A binder for this site on a Streptomyces protein of the pyridoxamine 5'-phosphate oxidase family had to reconcile two kinds of chemistry. Aromatic rings and prolines offered nonpolar surface to cover, but they lay among serines and charged side chains, which are costly to strip of water unless given a new partner. Much of this mixed surface was made of loops.

The target sequence was: MNEFLAQPLVARVATSGPDIRPVWFLWEGGAFWWLTGSYSRLEQLLAEDSRVALVIDTCDVSAGTVFSVTCRGVAEVVPLDRARAVRKLTRYLGPEDRWPVRFSAPLDDPATKMVRLAPDRPPRLQDRSW

The starting design, a minibinder of 69 residues, was: SIVDELMRAYREDRPRYEALGPEGARSHLSKFIGPIFEALVEARKSGAPAEEIAAIERLIREFYGDDPP

Backbone model:
């Protein structure tokens, strides 16, 4: 599971509404972490109802491989931890000095925060390959 | 202000890029998103009026939609 979640995959986060959005994530310290800020209404949505569901999956039909991780829990908006945000974005974009400005500029915005999701149950890697 | 200049440049080119369809509009916005974000940070630091900040935020949300940073 940890090896699967170490890949630069996309998580789909479902909130009340219903609403769903793709996020880049970091799996660290038994929690999922991602960014929110001026570009998203997520902080407002979580203030109304903090319950979320998250799924990360891969599907390679030609190889017949299908994997997923699903979890639920209460998401918490916390102050930006810049070092953690850099670890997260580096996994997708490589070294910080090479990031397009659309990814680096938000880190200087005081409205940018992190979302922490500690799963309510230990998540498992589900294998549905054939 | 630098925000007013960026918004004016964005609006002046918008009809040309919108005429190319949804991809054209997205391409137009992507040219300005970095400078617009930098202007937002500066506007917050300088204590700009709340309505000016909200207008910039609305434009940023238009570009990002639900796509991840």
């Amino acid at each position: 599971m940890n090896e699967f979640l170490a890949q630069p995959l996309v998580a789909r986060v479902a909130t009340s509404g219903p609403d769903i959005r793709p996020v880049w994530f970091l799996w660290e310290g038994g929690a999922f972490w991602w960014l929110t800020g001026s570009y998203s209404r997520l902080e407002q949505l979580l203030a109304e109802d903090s319950r979320v569901a998250l799924v990360i999956d891969t599907c390679d039909v030609s190889a017949g491989t299908v994997f997923s991780v699903t979890c639920r829990g209460v998401a918490e908006v916390v102050p930006l931890d810049r070092a953690r945000a850099v670890r997260k974005l580096t996994r997708y974009l490589g070294p910080e000095d090479r990031w397009p400005v659309r990814f680096s500029a938000p880190l200087d915005d005081p409205a940018t925060k992190m979302v922490r999701l500690a799963p309510d149950r230990p998540p498992r890697l589900q294998d549905r390959s054939w | 202000s630098i925000v007013d200049e960026l918004m004016r440049a964005y609006r002046e080119d918008r009809p040309r890029y919108e005429a190319l369809g949804p991809e054209g509009a997205r391409s137009h916005l992507s040219k300005f998103i970095g400078p617009i974000f930098e202007a937002l940070v500066e506007a917050r630091k300088s204590g700009a009026p709340a309505e000016e900040i909200a207008a910039i935020e609305r434009l940023i949300r238009e570009f990002y939609g639900d796509d991840p940073p």

The binder faced the target with its second and third helices and its C-terminal tail. Each candidate was made from the current lead, the best design up to that point, and compared with it. All structures and binding effects described here were computed, and none was measured in a laboratory.

The first candidate carried Gly34Ile in the second helix, and the model expected diminished binding. The glycine had only grazed target Val101, and with isoleucine the binder could not be placed reliably. A branched side chain may have been too bulky there, although no dependable structure showed it. The starting design remained the current lead.

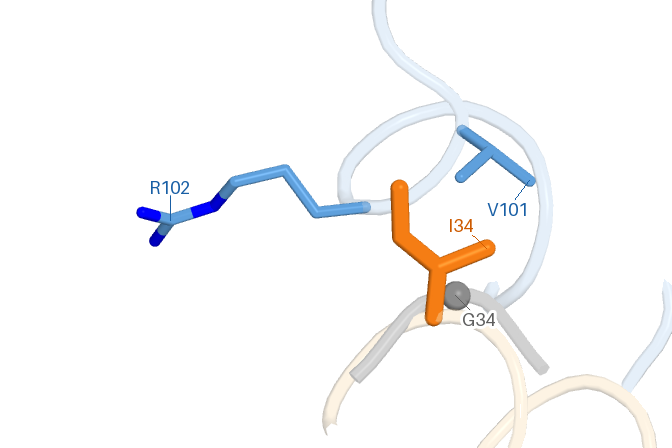
Gly34Ile, laid onto the earlier design's pose, with the old residue in gray, the new side chain in orange and target Val101 and Arg102 in blue. In every panel, a dashed line is a polar contact in that particular model; a bond that most other predictions lack is treated as absent in the text.

Glu38Lys+Arg44His, both in the second helix, was predicted to leave the binder holding the target far more tightly. Binder Glu38 had made no lasting contact, whereas the lysine brushed target Val101 and Ala105. Binder Arg44 had formed a hydrogen bond to target Ser38 and a salt bridge with target Asp109, while resting on target Pro110. Histidine exchanged the salt bridge for a hydrogen bond, kept the Ser38 bond and lay against target Asp109, Pro110 and Ala111. Its compact ring may have suited this loop, but this candidate alone could not divide the credit. Both replacements were carried forward.

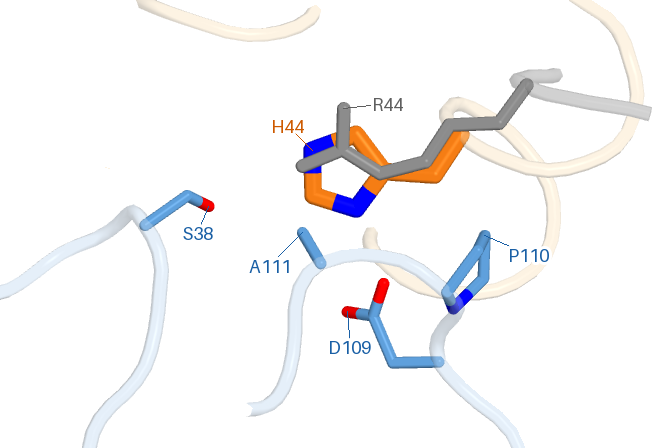
Arg44His beside target Ser38, Asp109, Pro110 and Ala111.

In the third helix, Ile60Met made for a worse predicted binder and was dropped. Both side chains leaned on target Tyr39, and the backbone of binder Asp66 even gained a hydrogen bond to target Ser40. The contacts did not explain the loss, though isoleucine's shape may have fitted the ring better.

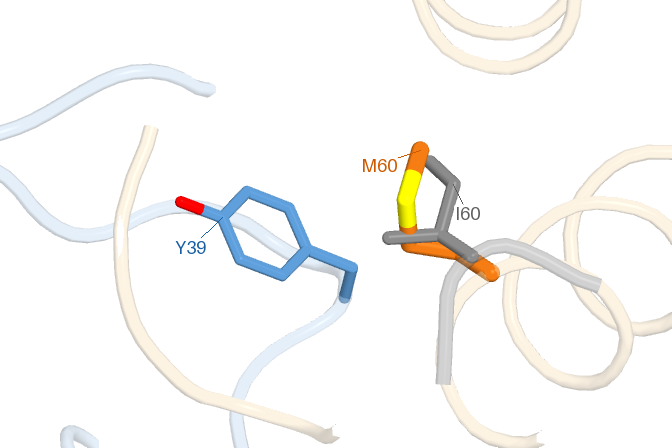
Ile60Met beside target Tyr39.

Given Pro35Asp in the second helix, the model expected improved binding. Neither residue touched the target steadily, but contacts shifted elsewhere: binder Lys45 moved from target Asp108 to Pro110, binder Pro69 reached target Trp24, and binder Phe37 and Val41 lost some packing. Proline restricts the backbone and lacks an amide hydrogen, so removing it perhaps let the helix settle differently. The replacement joined the current lead.

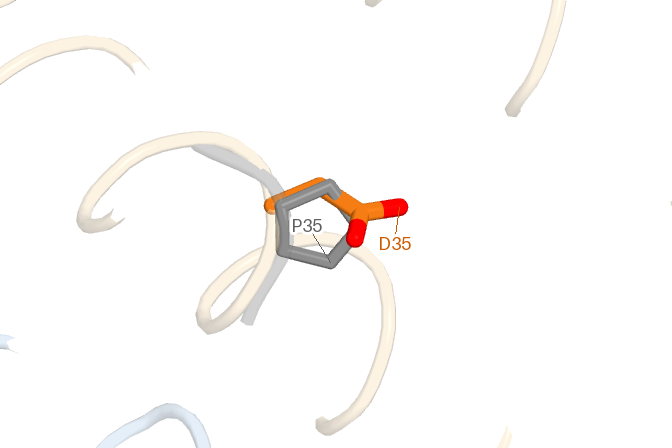
Pro35Asp, with no target residue near enough to be drawn.

His44Glu+Pro69Met, by the model's estimate, left the binder attached far less tightly, and no reliable complex emerged. Binder His44 had hydrogen-bonded to target Asp109, which a glutamate would tend to repel. At the tail's tip, binder Pro69 had nestled against target Trp24 and Phe103, with its backbone bonded to target Lys88. Either change could have done the damage, and neither was kept.

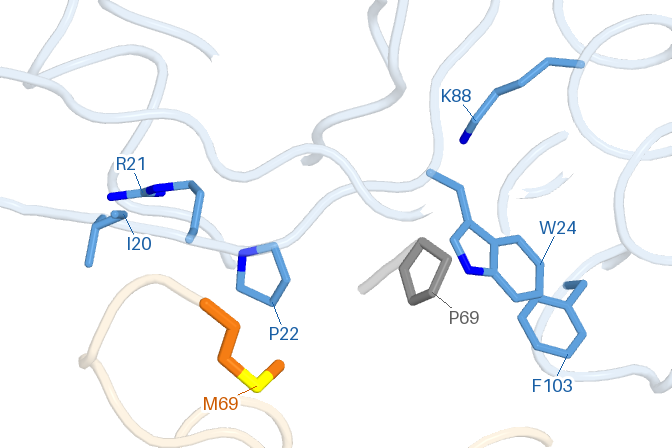
Pro69Met, laid onto the earlier design's pose, near target Trp24, Lys88 and Phe103.

Leu40Ile+Ile60Val, in the second and third helices, made for a worse binder in the model. Binder position 40 stayed at the fringe of the interface, and the valine still met target Tyr39, though with less nonpolar surface to offer. Binder His44 also lost its hold on target Asp109, despite gains elsewhere. Even conservative replacements could apparently disturb a neighbor, and the pair was set aside.

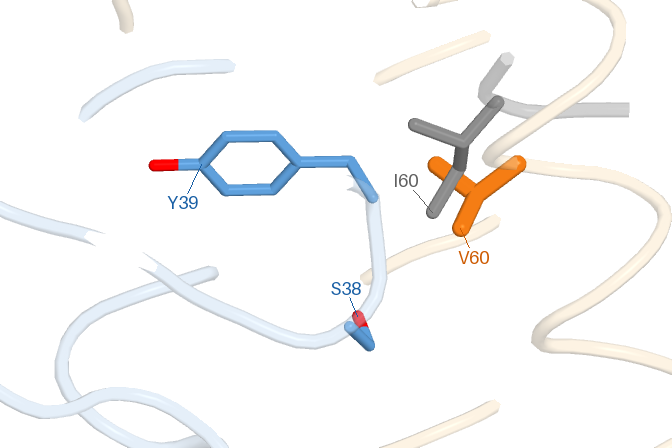
Ile60Val beside target Ser38 and Tyr39.

With Glu57Asn+Asp67Trp, binding was expected to diminish. In the third helix, binder Glu57 had hydrogen-bonded to target Ser38 and lain along Ser38 and Tyr39; the shorter asparagine kept only the bond. In the tail, binder Asp67 had formed a salt bridge with target Arg21 and a hydrogen bond to target Ser40, which tryptophan traded for packing against target Val10 and Pro22. The new packing seemingly did not repay the combined losses, and the current lead stood.

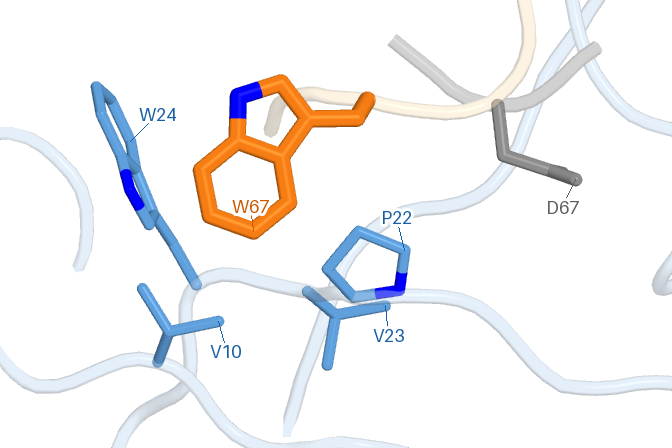
Asp67Trp, with the old binder laid onto the new pose, near target Val10, Pro22, Val23 and Trp24.

Asp67Val alone was predicted to loosen binding greatly, and the model found no trustworthy placement for the binder. Valine is close to aspartate in size but can neither pair with the charge of target Arg21 nor accept a side-chain hydrogen bond from target Ser40. This suggested that the carboxylate anchored the tail, and the aspartate stayed.

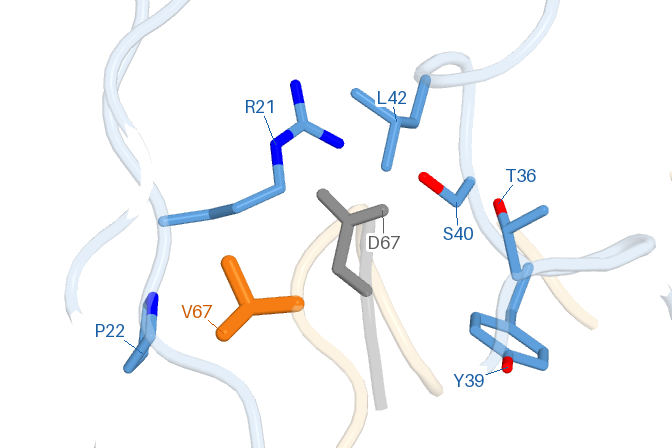
Asp67Val with nearby target residues, including Arg21, Tyr39 and Ser40.

Ile33Tyr+Leu40His, both in the second helix, made for a far worse predicted binder. The tyrosine rested on target Arg102 as the isoleucine had. The new binder His40 hydrogen-bonded to target Asp109, while binder His44 lost that same partner and binder Lys45 left target Pro110. The histidines may have competed, so that a new bond merely displaced an old one, but the tyrosine could also have contributed. Both were discarded.

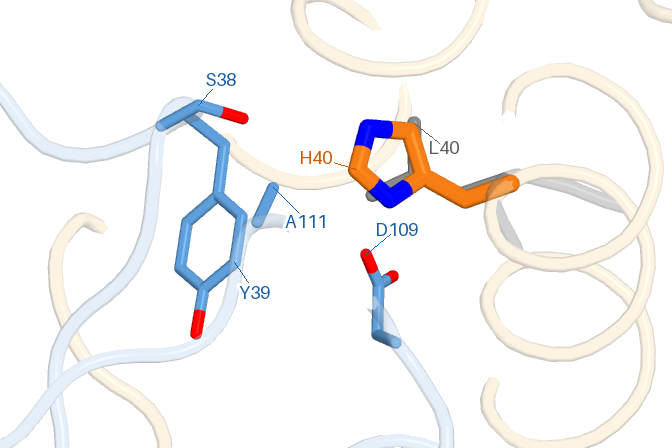
Leu40His beside target Ser38, Tyr39, Asp109 and Ala111.

Given Val41Ile+His44Arg in the second helix, the model expected weaker binding. Isoleucine covered target Asp108 and Asp109 as valine had. Arginine recovered its salt bridge with target Asp109 and its bond to target Ser38, but lacked histidine's packing on target Asp109 and Ala111. Close fit may have mattered more than charge pairing, although the larger residue at binder position 41 clouded the comparison. The current lead was retained.

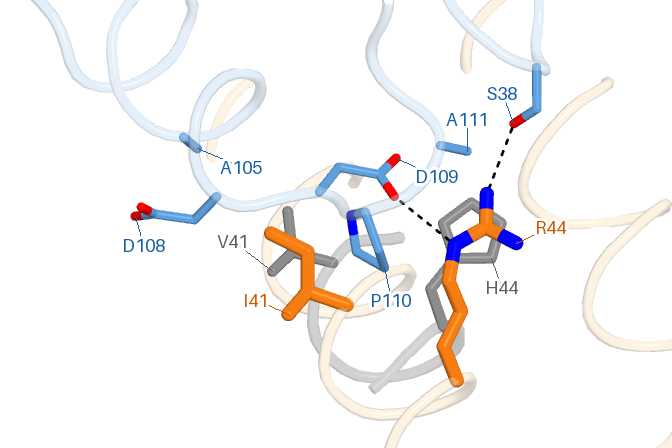
Val41Ile+His44Arg near target Ser38, Asp108, Asp109, Pro110 and Ala111.

Phe37His, also in the second helix, left the modelled binder holding the target about as tightly. Histidine met target Tyr39 and Pro106 just as phenylalanine had, which suggested that either flat ring could serve despite their different polarity. With no clear gain, phenylalanine stayed.

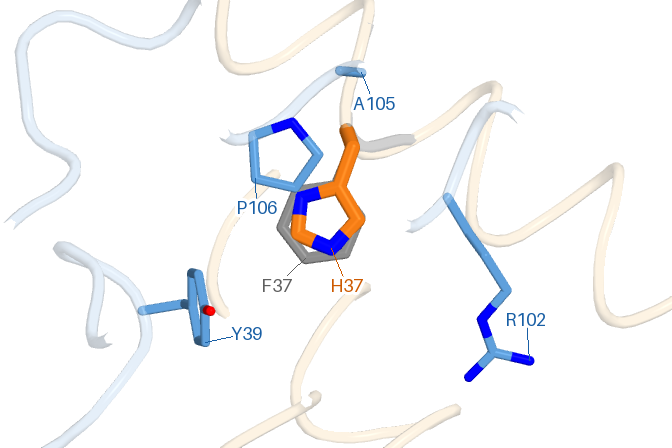
Phe37His among target Tyr39, Arg102, Ala105 and Pro106.

Gly34Ile+Asp67Gln made for a far worse computed binder and was rejected. The isoleucine pressed on target Val101, and the binder shifted, rearranging contacts along its second helix. The neutral glutamine touched target Pro22 but lost aspartate's links to target Arg21 and Ser40. Replacements at each position had already fared poorly alone, so both plausibly contributed.

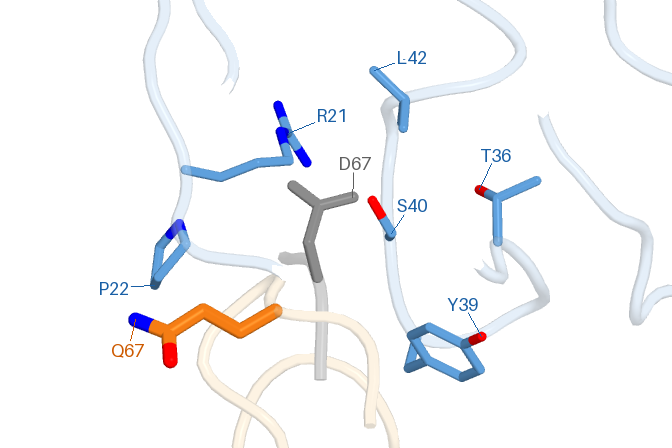
Asp67Gln with nearby target residues, including Arg21, Pro22 and Ser40.

For Glu57Ile, the model expected diminished binding. Isoleucine preserved the packing against target Ser38 and Tyr39 but could not hydrogen-bond to the serine. The earlier asparagine had done the reverse, so glutamate, which was retained, probably suited this spot by offering both reach and a polar tip.

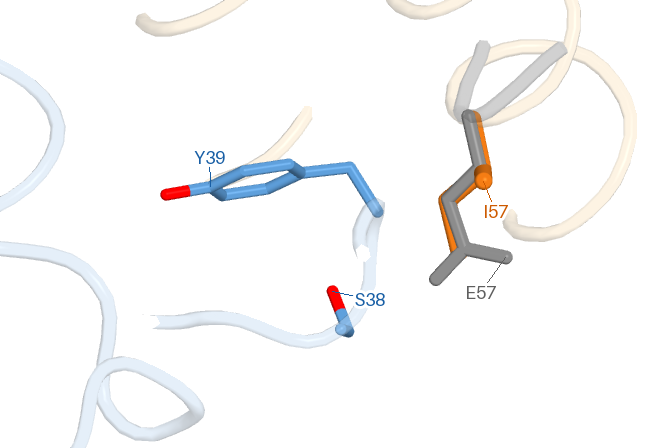
Glu57Ile beside target Ser38 and Tyr39.

Val41Arg+Glu57Gln was predicted to leave the binder far less tightly bound. Although target Asp108 and Asp109 lay close, the arginine formed no salt bridge and touched only Asp108, while binder His44 lost its contact with target Asp109. The glutamine kept the bond to target Ser38 without glutamate's packing. Nearby opposite charges had not guaranteed a pairing, and neither replacement was adopted.

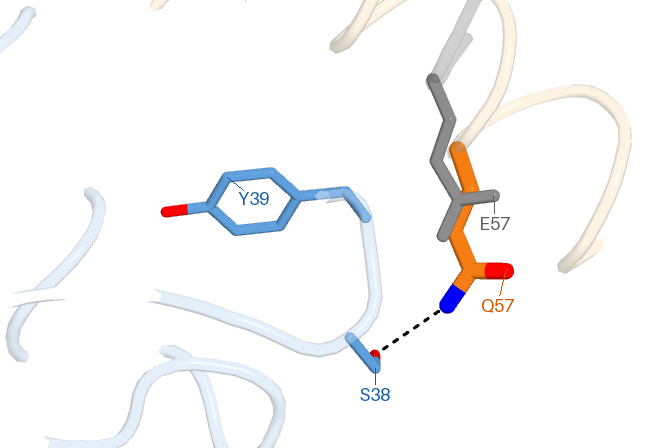
Glu57Gln beside target Ser38 and Tyr39.

Lys38Glu, a return to the starting residue, made for a far worse predicted binder. Glutamate still touched target Val101, but binder His44 and Lys45 lost their contacts with target Asp109 and Pro110, respectively. Repulsion from the target's acidic Asp108 and Asp109 was a plausible cause. By isolating position 38, this candidate suggested that Glu38Lys had mattered in the earlier gain. Lysine stayed.

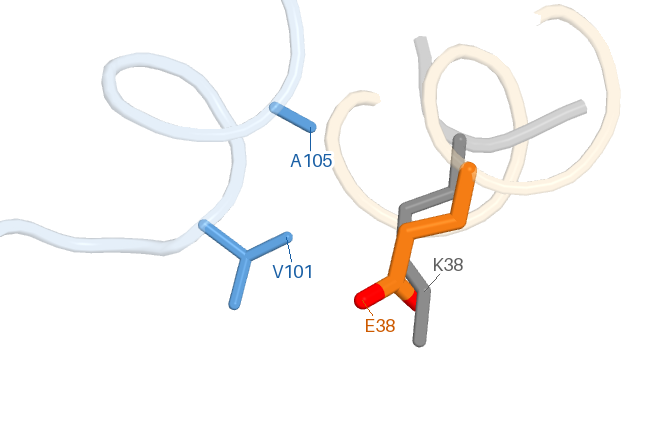
Lys38Glu beside target Val101 and Ala105.

Given Lys31Glu in the second helix, the model expected improved binding. Neither side chain had a persistent target partner, so contacts offered no explanation. Longer-range attraction to target Arg102, or an effect on the helix itself, was possible. This candidate became the current lead.

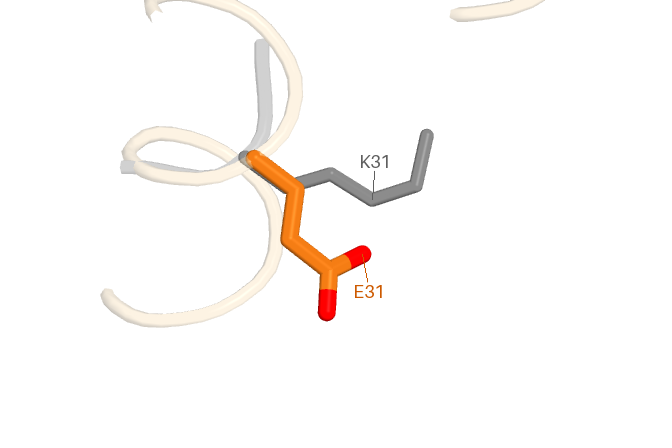
Lys31Glu, with no target residue close enough to appear.

Lys38Leu left predicted binding about as tight as before. Leucine lay against target Val101 and Ala105, while the tail's contacts shifted and binder Asp67 lost its bond to target Ser40. Since a neutral side chain did as well as lysine, avoiding an acid here seemed more important than supplying a positive charge. The current lead was unchanged.

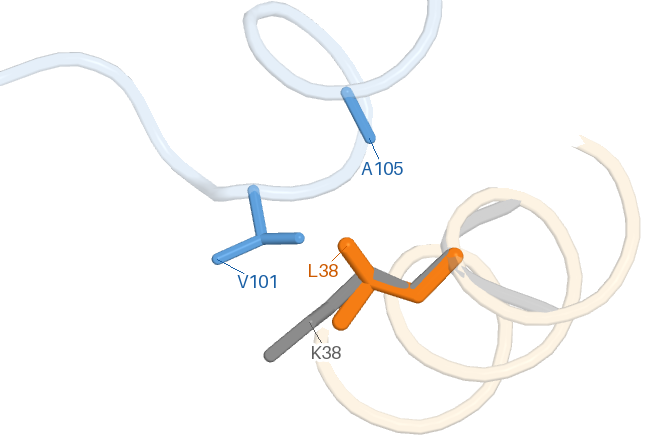
Lys38Leu beside target Val101 and Ala105.

The best design overall carried Lys31Glu+Pro35Asp+Glu38Lys+Arg44His. It was predicted to bind far better than the starting design, and its interface was modelled with confidence.

Its sequence was: SIVDELMRAYREDRPRYEALGPEGARSHLSEFIGDIFKALVEAHKSGAPAEEIAAIERLIREFYGDDPP

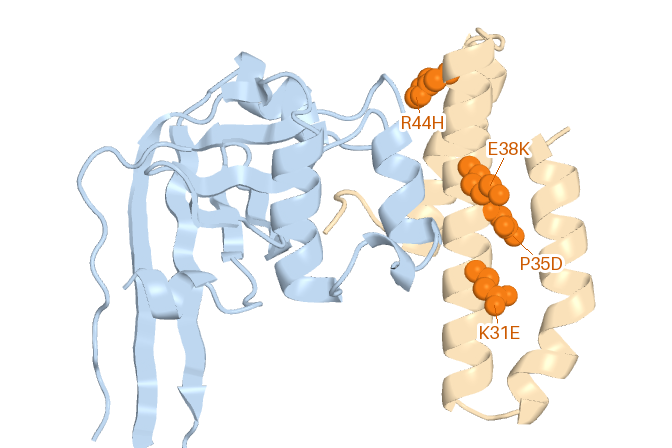
The whole final complex, with the target in pale blue, the binder in pale orange and the side chains that differ from the start as orange spheres.

Along the binder's second helix, the predictions favored a close fit to the target stretch from Val101 to Ala111. That meant isoleucine at 33 against target Arg102, glycine at 34, a phenylalanine or histidine ring at 37, and lysine or leucine at 38. Binder Val41 and His44 met target Asp109, and binder Lys45 met target Pro110, although positions 41 and 44 were only ever changed in pairs. Away from direct contact, acids at binder positions 31 and 35 were favored, for uncertain reasons.

On the third helix, the predictions favored glutamate at 57, which both bonded to target Ser38 and lay against target Tyr39, and isoleucine at 60 against that same ring, supported by binder Arg61 and Tyr64. In the tail, they favored aspartate at 67, which joined binder Asp66 in pairing with target Arg21, while binder Pro68 and Pro69 covered target Tyr39, Trp24 and Phe103. They argued against bulk at 34, an acid at 38, a differently shaped residue at 60 and loss of the carboxylate at 57 or 67, and every candidate that pulled binder His44 away from target Asp109 was predicted to bind less well.